Redesigning an antibody against an archaeal PRC-barrel protein

The target is a PRC-barrel domain-containing protein from Archaea, possibly just one domain of it: MVKLILARQLAGRKLITNDGEEIGRLVDILINEKNGKLETLVVEPNPDNLTMRKMKKEEGLVYIPYTAILAASDYVIVDKKSFM

The starting binder is an antibody Fv, a pair of heavy and light variable domains: VH: QVQLVQSGAEVKKPGASVKVSCKASGYTFTHRHINWVRQAPGQGLEWIGVIDPKNGQTWLDQKFKDRVTITVDKSTSTAYMELSSLRSEDTAVYYCARLPTRVVPSAYWGQGTLVTVSS VL: EIVLTQSPATLSLSPGERATLSCRASESLLSDGFNYLNWFQQKPGQPPKLLIHAASTLASGVPSRFSGSGSGTDFTLTISSLEPEDFAVYFCQQFVTKIHTFGGGTKVEIK

A model of the two together, with the target as the first chain:
Amino acid sequence: MVKLILARQLAGRKLITNDGEEIGRLVDILINEKNGKLETLVVEPNPDNLTMRKMKKEEGLVYIPYTAILAASDYVIVDKKSFM
Amino acid sequence: QVQLVQSGAEVKKPGASVKVSCKASGYTFTHRHINWVRQAPGQGLEWIGVIDPKNGQTWLDQKFKDRVTITVDKSTSTAYMELSSLRSEDTAVYYCARLPTRVVPSAYWGQGTLVTVSS
Amino acid sequence: EIVLTQSPATLSLSPGERATLSCRASESLLSDGFNYLNWFQQKPGQPPKLLIHAASTLASGVPSRFSGSGSGTDFTLTISSLEPEDFAVYFCQQFVTKIHTFGGGTKVEIK
């Protein structure tokens, strides 16, 4: 539906922290299907980023709260403090 | 070390209910849906339904809609499937499973729970 | 409901032979360039095991003699040279929406 289409529109975009670090690429968004609210960002981590190397990984992926998003355009800007 | 560990075998009479548990470990329980699938002796796989552990929302095959309740307990990372008004044709092995998604190409299955319905 | 039809129901072959298993969907499983079709193997007394993700991608640890092909409504699982451990039942599964279905299965047995 609309929430699936929105997730696909954001898929593949780079995630950059508010202090300029490229932390990875958005590959999926976990959605509350009842109300369409976005809940969790599923991130393919940048292997060269020290913060992401320390993050817990599940099958190579990092899970970040949707509320970490500060802005979304060609890039997804996230608040580093919200997911560390 | 993703694991799905199910409750033990059950023997039930027609008209009773059964509740099968599925304890998940090795990952964050709310990150993935839990599916329920059954297999009657000598038969194929029959998908029953799925639950999003984050919010408790379920999607059920129409065949089971009136008889199946799927729930979770987030505090114990456990999913449950309850099948009511049991019939002899409900005799099957019941599996919980984490099935693949578009981006996560892995599957994990519980060991299965044999439910036998006999008069 | 999307119906998956597998054929043949039983495939009787010898070790070393090539197996070709068919899965046909009642409606397209292709959405936004992605085929929502998996293949599973099941041996007696065991849960199913994922073989192929997304029509053609081998799951981790699956031998290269297995391959998947097809798109849309017509899919094929191929085992290039059967090994003794490959005699099992094979299921296709669709996951286009939250409502999933399995095919009826193809049993690959020793001739």

Antibody residues carry the prefix H: or L: and are numbered sequentially along each chain, while unprefixed residues belong to the target. The site spans strand residues V27, D28, L30, I31, E39 and Y63, loop residues N32, E33, K34, K56, E58, E59 and L61, and the helix residue R8. All structures and binding effects here are computed, not measured. Each candidate is built on the best design so far, the template, and compared with it.

Here H:D52N with H:N55D, both in CDR-H2, is predicted to raise binding greatly. H:D52 only grazes I31, whereas the asparagine hydrogen-bonds to E33, plausibly because a neutral amide can donate a bond where an acid would be repelled. H:N55 hydrogen-bonds to N32, while the aspartate lies along N32, E33 and K34 and bonds to the backbone of the latter two, despite the nearby charge of E33. Elsewhere, H:H33 gains a bond to E33, H:R32 bonds to Y63 and H:H31 meets L30, though H:Q57 loses its bond to the K34 backbone. The pair becomes the template.

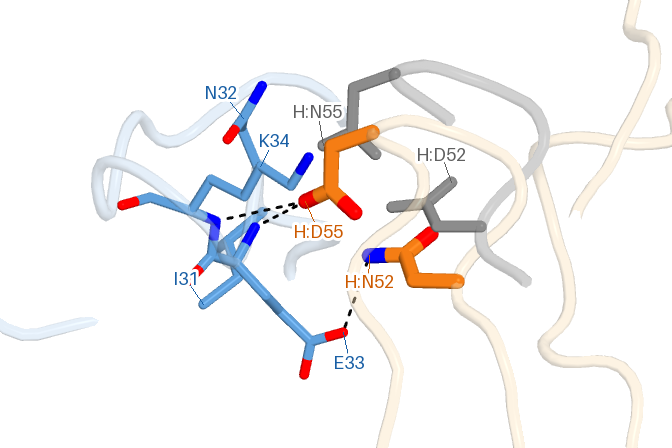
H:D52N and H:N55D beside I31, N32, E33 and K34, with old side chains gray, new ones orange and target residues blue. The close-ups each come from a single predicted structure, whose polar contacts are dashed; the text follows the consensus of the predictions, so the two can differ.

The next candidate carries H:Q57M, and its predicted binding is on par with the template's. Glutamine and methionine both rest against E33 and K34, so the amide seems unnecessary in this spot. The template stays.

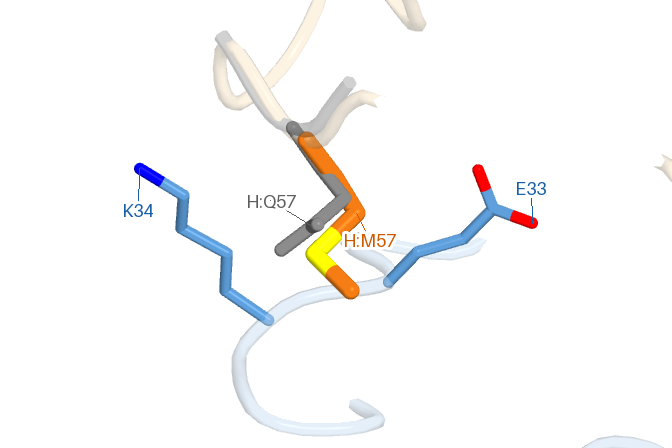
H:Q57M next to E33 and K34.

Our calculations indicate that H:Y27G, H:G56T and H:S106D together strongly disfavor complex formation. In the template, H:Y27 and H:G56 merely brush E58 and K34, and H:S106 hydrogen-bonds to E59. The candidate cannot be placed reliably on the target. An aspartate facing E59 may be repelled, but the glycine swaps could also disturb the loops.

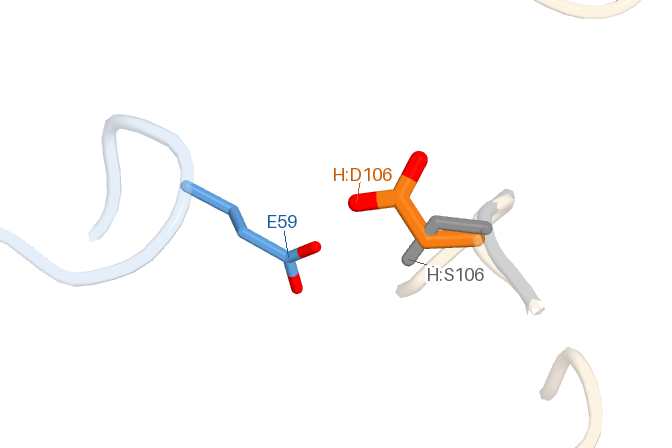
H:S106D near E59, laid onto the template's pose.

With L:D32E, the binder likely ranks alongside the template. Either acid in this CDR-L1 position forms a salt bridge with R8, so the extra length appears to matter little. The aspartate stays.

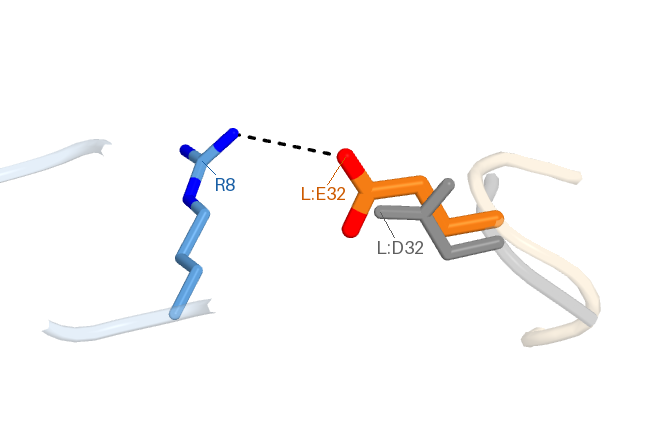
L:D32E next to R8.

With H:H31M and H:H33Y in CDR-H1, affinity will probably fall sharply. H:H31 sits against L30 and Y63 and hydrogen-bonds to E58, while H:H33 bonds to E33. Methionine cannot replace that polar bond, and tyrosine needs more room. Either could matter, but the candidate's modeled position is too uncertain to tell.

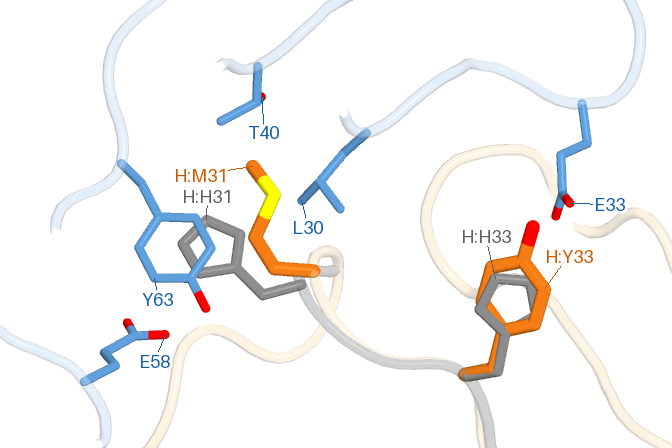
H:H31M and H:H33Y among L30, E33, E58 and Y63, laid onto the template's pose.

Modeling suggests that, upon H:D55N, the binder loses much of its affinity. The aspartate's bonds to the backbone of E33 and K34 give way to no dependable binding arrangement at all. This lone reversal shows that the template relies on H:D55, probably because a carboxylate accepts bonds from backbone NH groups better than an amide does.

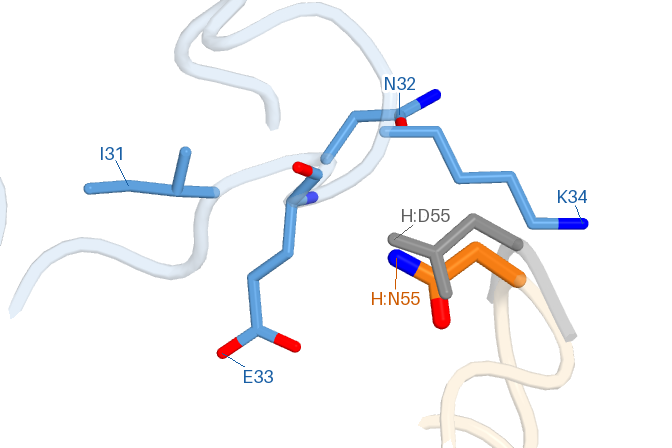
H:D55N beside I31, N32, E33 and K34.

Here H:K54M is predicted to raise binding. The lysine lies against E39 and forms a salt bridge with it. Methionine gives up the charge but touches both E39 and N32, suggesting that close packing is worth more at this CDR-H2 position than the ion pair. It joins the template.

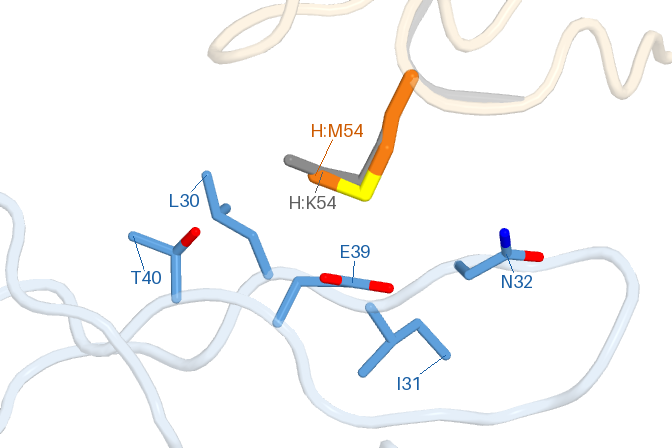
H:K54M among L30, I31, N32, E39 and T40.

The candidate combining H:N52R, H:M54F and H:V103R has far weaker predicted binding than the template. It replaces the asparagine bonded to E33, the methionine against N32 and E39, and the CDR-H3 valine against D28. No trustworthy pose emerges. Arginines might seem suited to these acids, but all three replacements are bulkier and may crowd the interface.

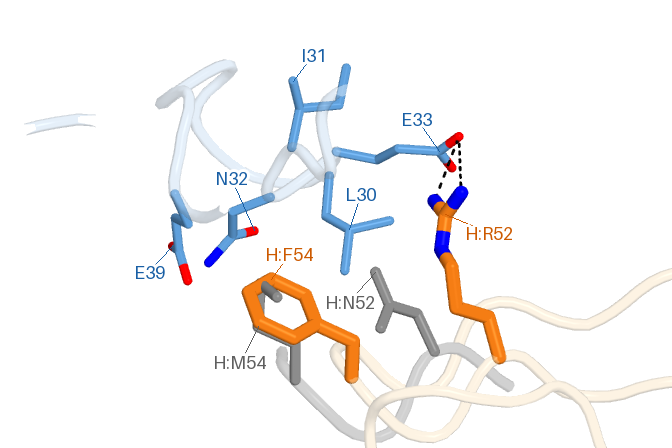
H:N52R and H:M54F near L30, N32, E33 and E39.

Our calculations indicate that H:N52D, H:V103I and H:S106V together weigh heavily against the complex. Back as aspartate, H:52 loses its bond to E33 and has no lasting partner. H:H33 also lets go of E33, and H:M54 leaves N32. The isoleucine touches V27 where valine touched D28, and H:V106 only skims E59, to which serine bonded. Repulsion between H:D52 and E33 is a plausible cause, though it is not tested alone.

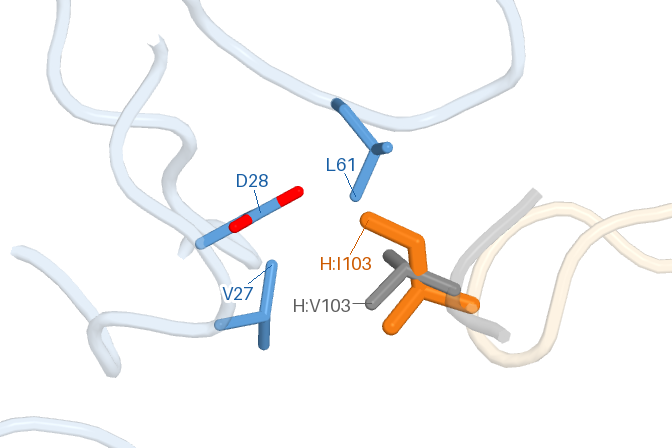
H:V103I near V27, D28 and L61.

With H:H31R and H:D55N, the binder likely ranks far below the template. Both the histidine touching L30, E58 and Y63 and the aspartate gripping the E33–K34 backbone are replaced, and the pose becomes uncertain. H:D55N was already damaging alone, so this says little about the arginine.

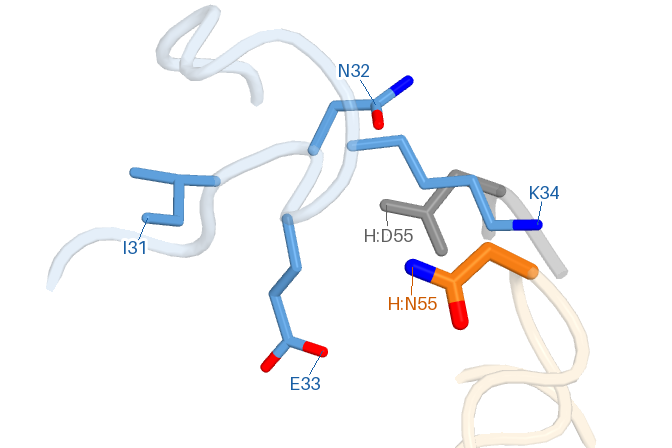
H:D55N against I31, N32, E33 and K34.

With H:H33Y and L:D32Y, affinity will probably decrease. H:Y33 keeps the histidine's hydrogen bond to E33, and L:Y32 bonds to R8, which the aspartate hardly reaches in the current template. These contacts do not explain the decline, and neither substitution is adopted.

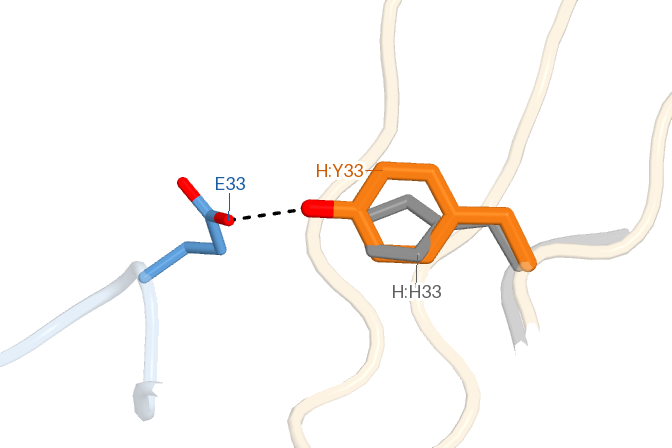
H:H33Y next to E33.

Modeling suggests that, upon H:D55N and H:V103M, the binder loses a great deal of affinity. The template's backbone bonds at E33 and K34 and its valine contact with D28 have no reliable counterpart in this candidate. Losing the aspartate could account for that, leaving the methionine's effect unknown.

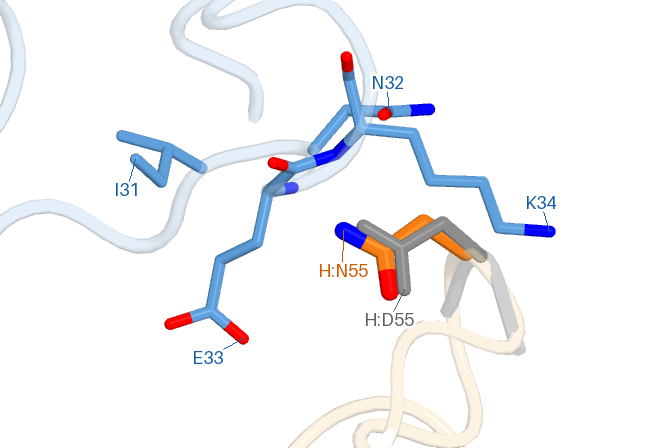
H:D55N near I31, N32, E33 and K34, laid onto the template's pose.

Here H:Q57M, now in a template containing H:M54, is predicted to keep binding steady. Methionine again takes over glutamine's contact with E33 and K34, and the template is unchanged.

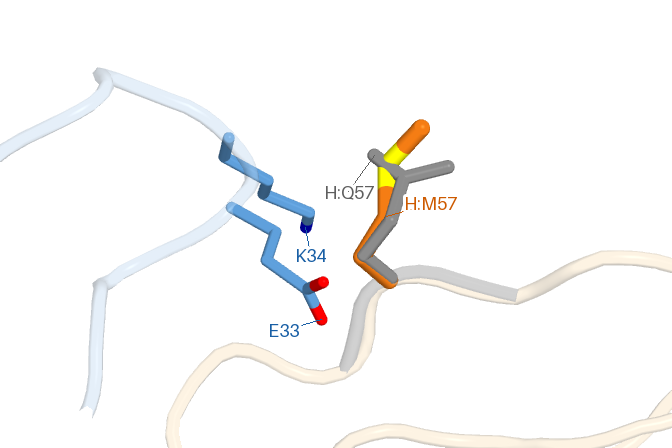
H:Q57M beside E33 and K34.

For the candidate with H:Y27N, H:G56S and H:R98Y, computed binding is much weaker than the template's. The first two positions make only glancing contact with E58 and K34, but H:R98 in CDR-H3 forms a salt bridge with E59 that tyrosine cannot make. That loss is a reasonable suspect, although with three changes and no clear pose it remains an inference.

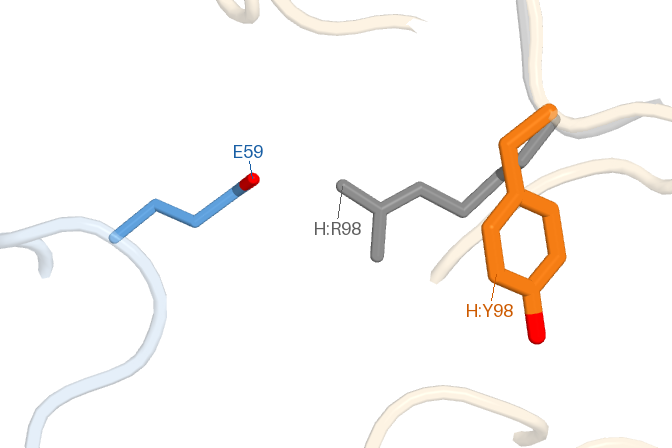
H:R98Y near E59, laid onto the template's pose.

Our calculations indicate that H:S106G is neutral toward complex formation. Glycine drops the serine's hydrogen bond and scarcely reaches E59. The bond seems dispensable, perhaps because H:R98 and H:Y108 also engage that glutamate. The template keeps serine.

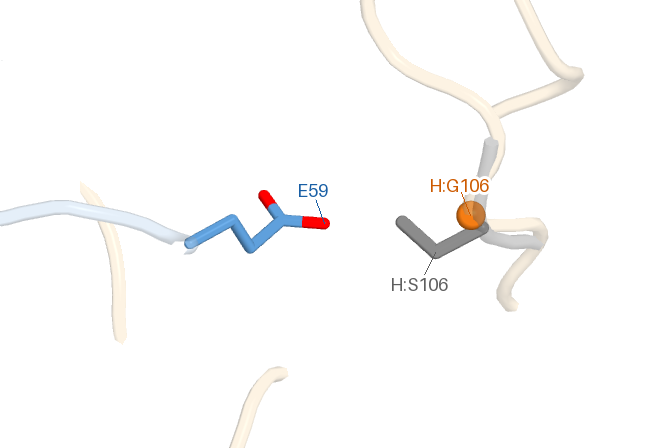
H:S106G next to E59.

With H:Q57M, H:S106Y and L:V96K, the binder likely ranks above the template. H:M57 covers E33 and K34 as glutamine does, and the H:Y106 ring lies against E59 in place of serine's hydrogen bond. In CDR-L3, neither L:V96 nor L:K96 keeps contact with the target. Since H:Q57M was neutral alone, the ring is a tempting explanation, but the lysine could act indirectly or the three could cooperate. All enter the template.

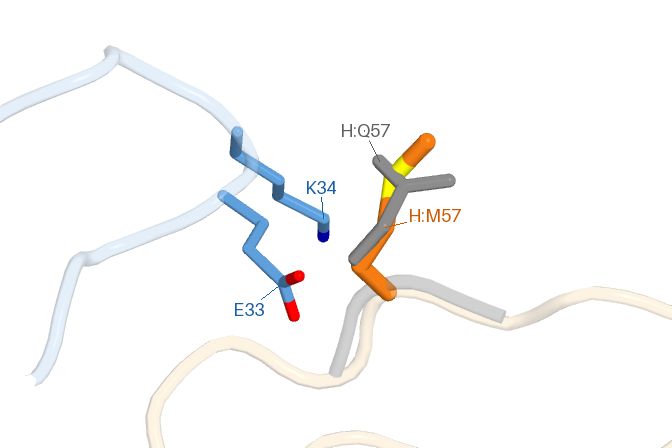
H:Q57M against E33 and K34.

With H:Y27K, H:W59Y and H:Y108F, affinity will probably drop steeply. In the template, H:Y27 grazes E58, H:W59 rests on E33 and H:Y108 hydrogen-bonds to E59. The candidate's placement is unresolved. The smaller ring at H:59 or the missing hydroxyl at H:108 may contribute, as may losing H:Y27, which could support its own loop.

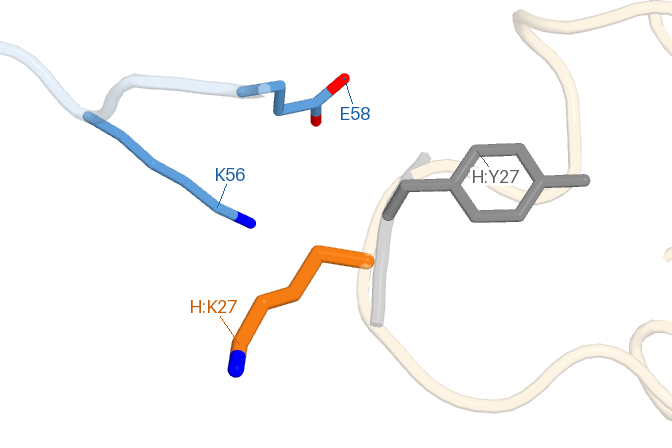
H:Y27K near K56 and E58, laid onto the template's pose.

The best design overall carries H:D52N, H:K54M, H:N55D, H:Q57M, H:S106Y and L:V96K. It has a confidently modeled interface and is predicted to bind far better than the start: VH: QVQLVQSGAEVKKPGASVKVSCKASGYTFTHRHINWVRQAPGQGLEWIGVINPMDGMTWLDQKFKDRVTITVDKSTSTAYMELSSLRSEDTAVYYCARLPTRVVPYAYWGQGTLVTVSS VL: EIVLTQSPATLSLSPGERATLSCRASESLLSDGFNYLNWFQQKPGQPPKLLIHAASTLASGVPSRFSGSGSGTDFTLTISSLEPEDFAVYFCQQFKTKIHTFGGGTKVEIK

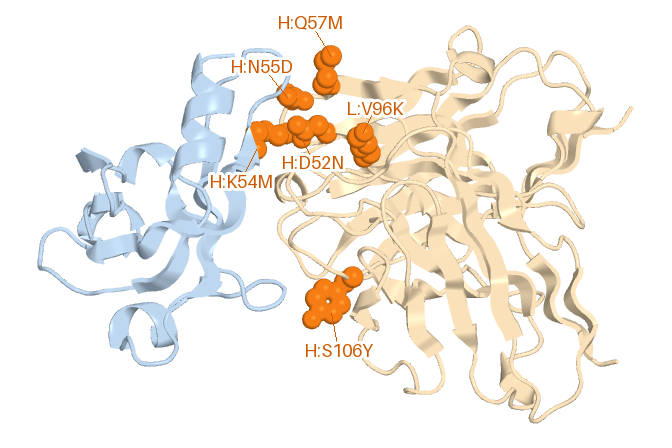
The final complex, with the target pale blue, the binder pale orange and side chains that differ from the start as orange spheres.

The predictions favor a binder that grips the target's N32–K34 loop with CDR-H2. The clearest preferences are aspartate at H:55 for the loop backbone and methionine over lysine at H:54, against N32 and E39. E33 is served by hydrogen-bonding side chains at H:N52 and H:H33, the H:W59 ring and a salt bridge from L:K98. H:57 accepts glutamine or methionine.

Elsewhere, the favored design holds E58 through hydrogen bonds from H:T28 and H:H31, and Y63 through H:H31 and H:R32. It surrounds E59 with the positive charge of H:R98, the hydroxyl of H:Y108 and packing from H:V104 and H:Y106. A compact H:V103 covers V27 and D28, and either acid at L:32 can pair with R8.

Above all, the predictions argue against asparagine at H:55. They also urge caution with acids at H:52 or H:106, bulky replacements at H:33 or H:52, and removal of H:Y27, H:H31 or H:R98, though those warnings come only from combined substitutions.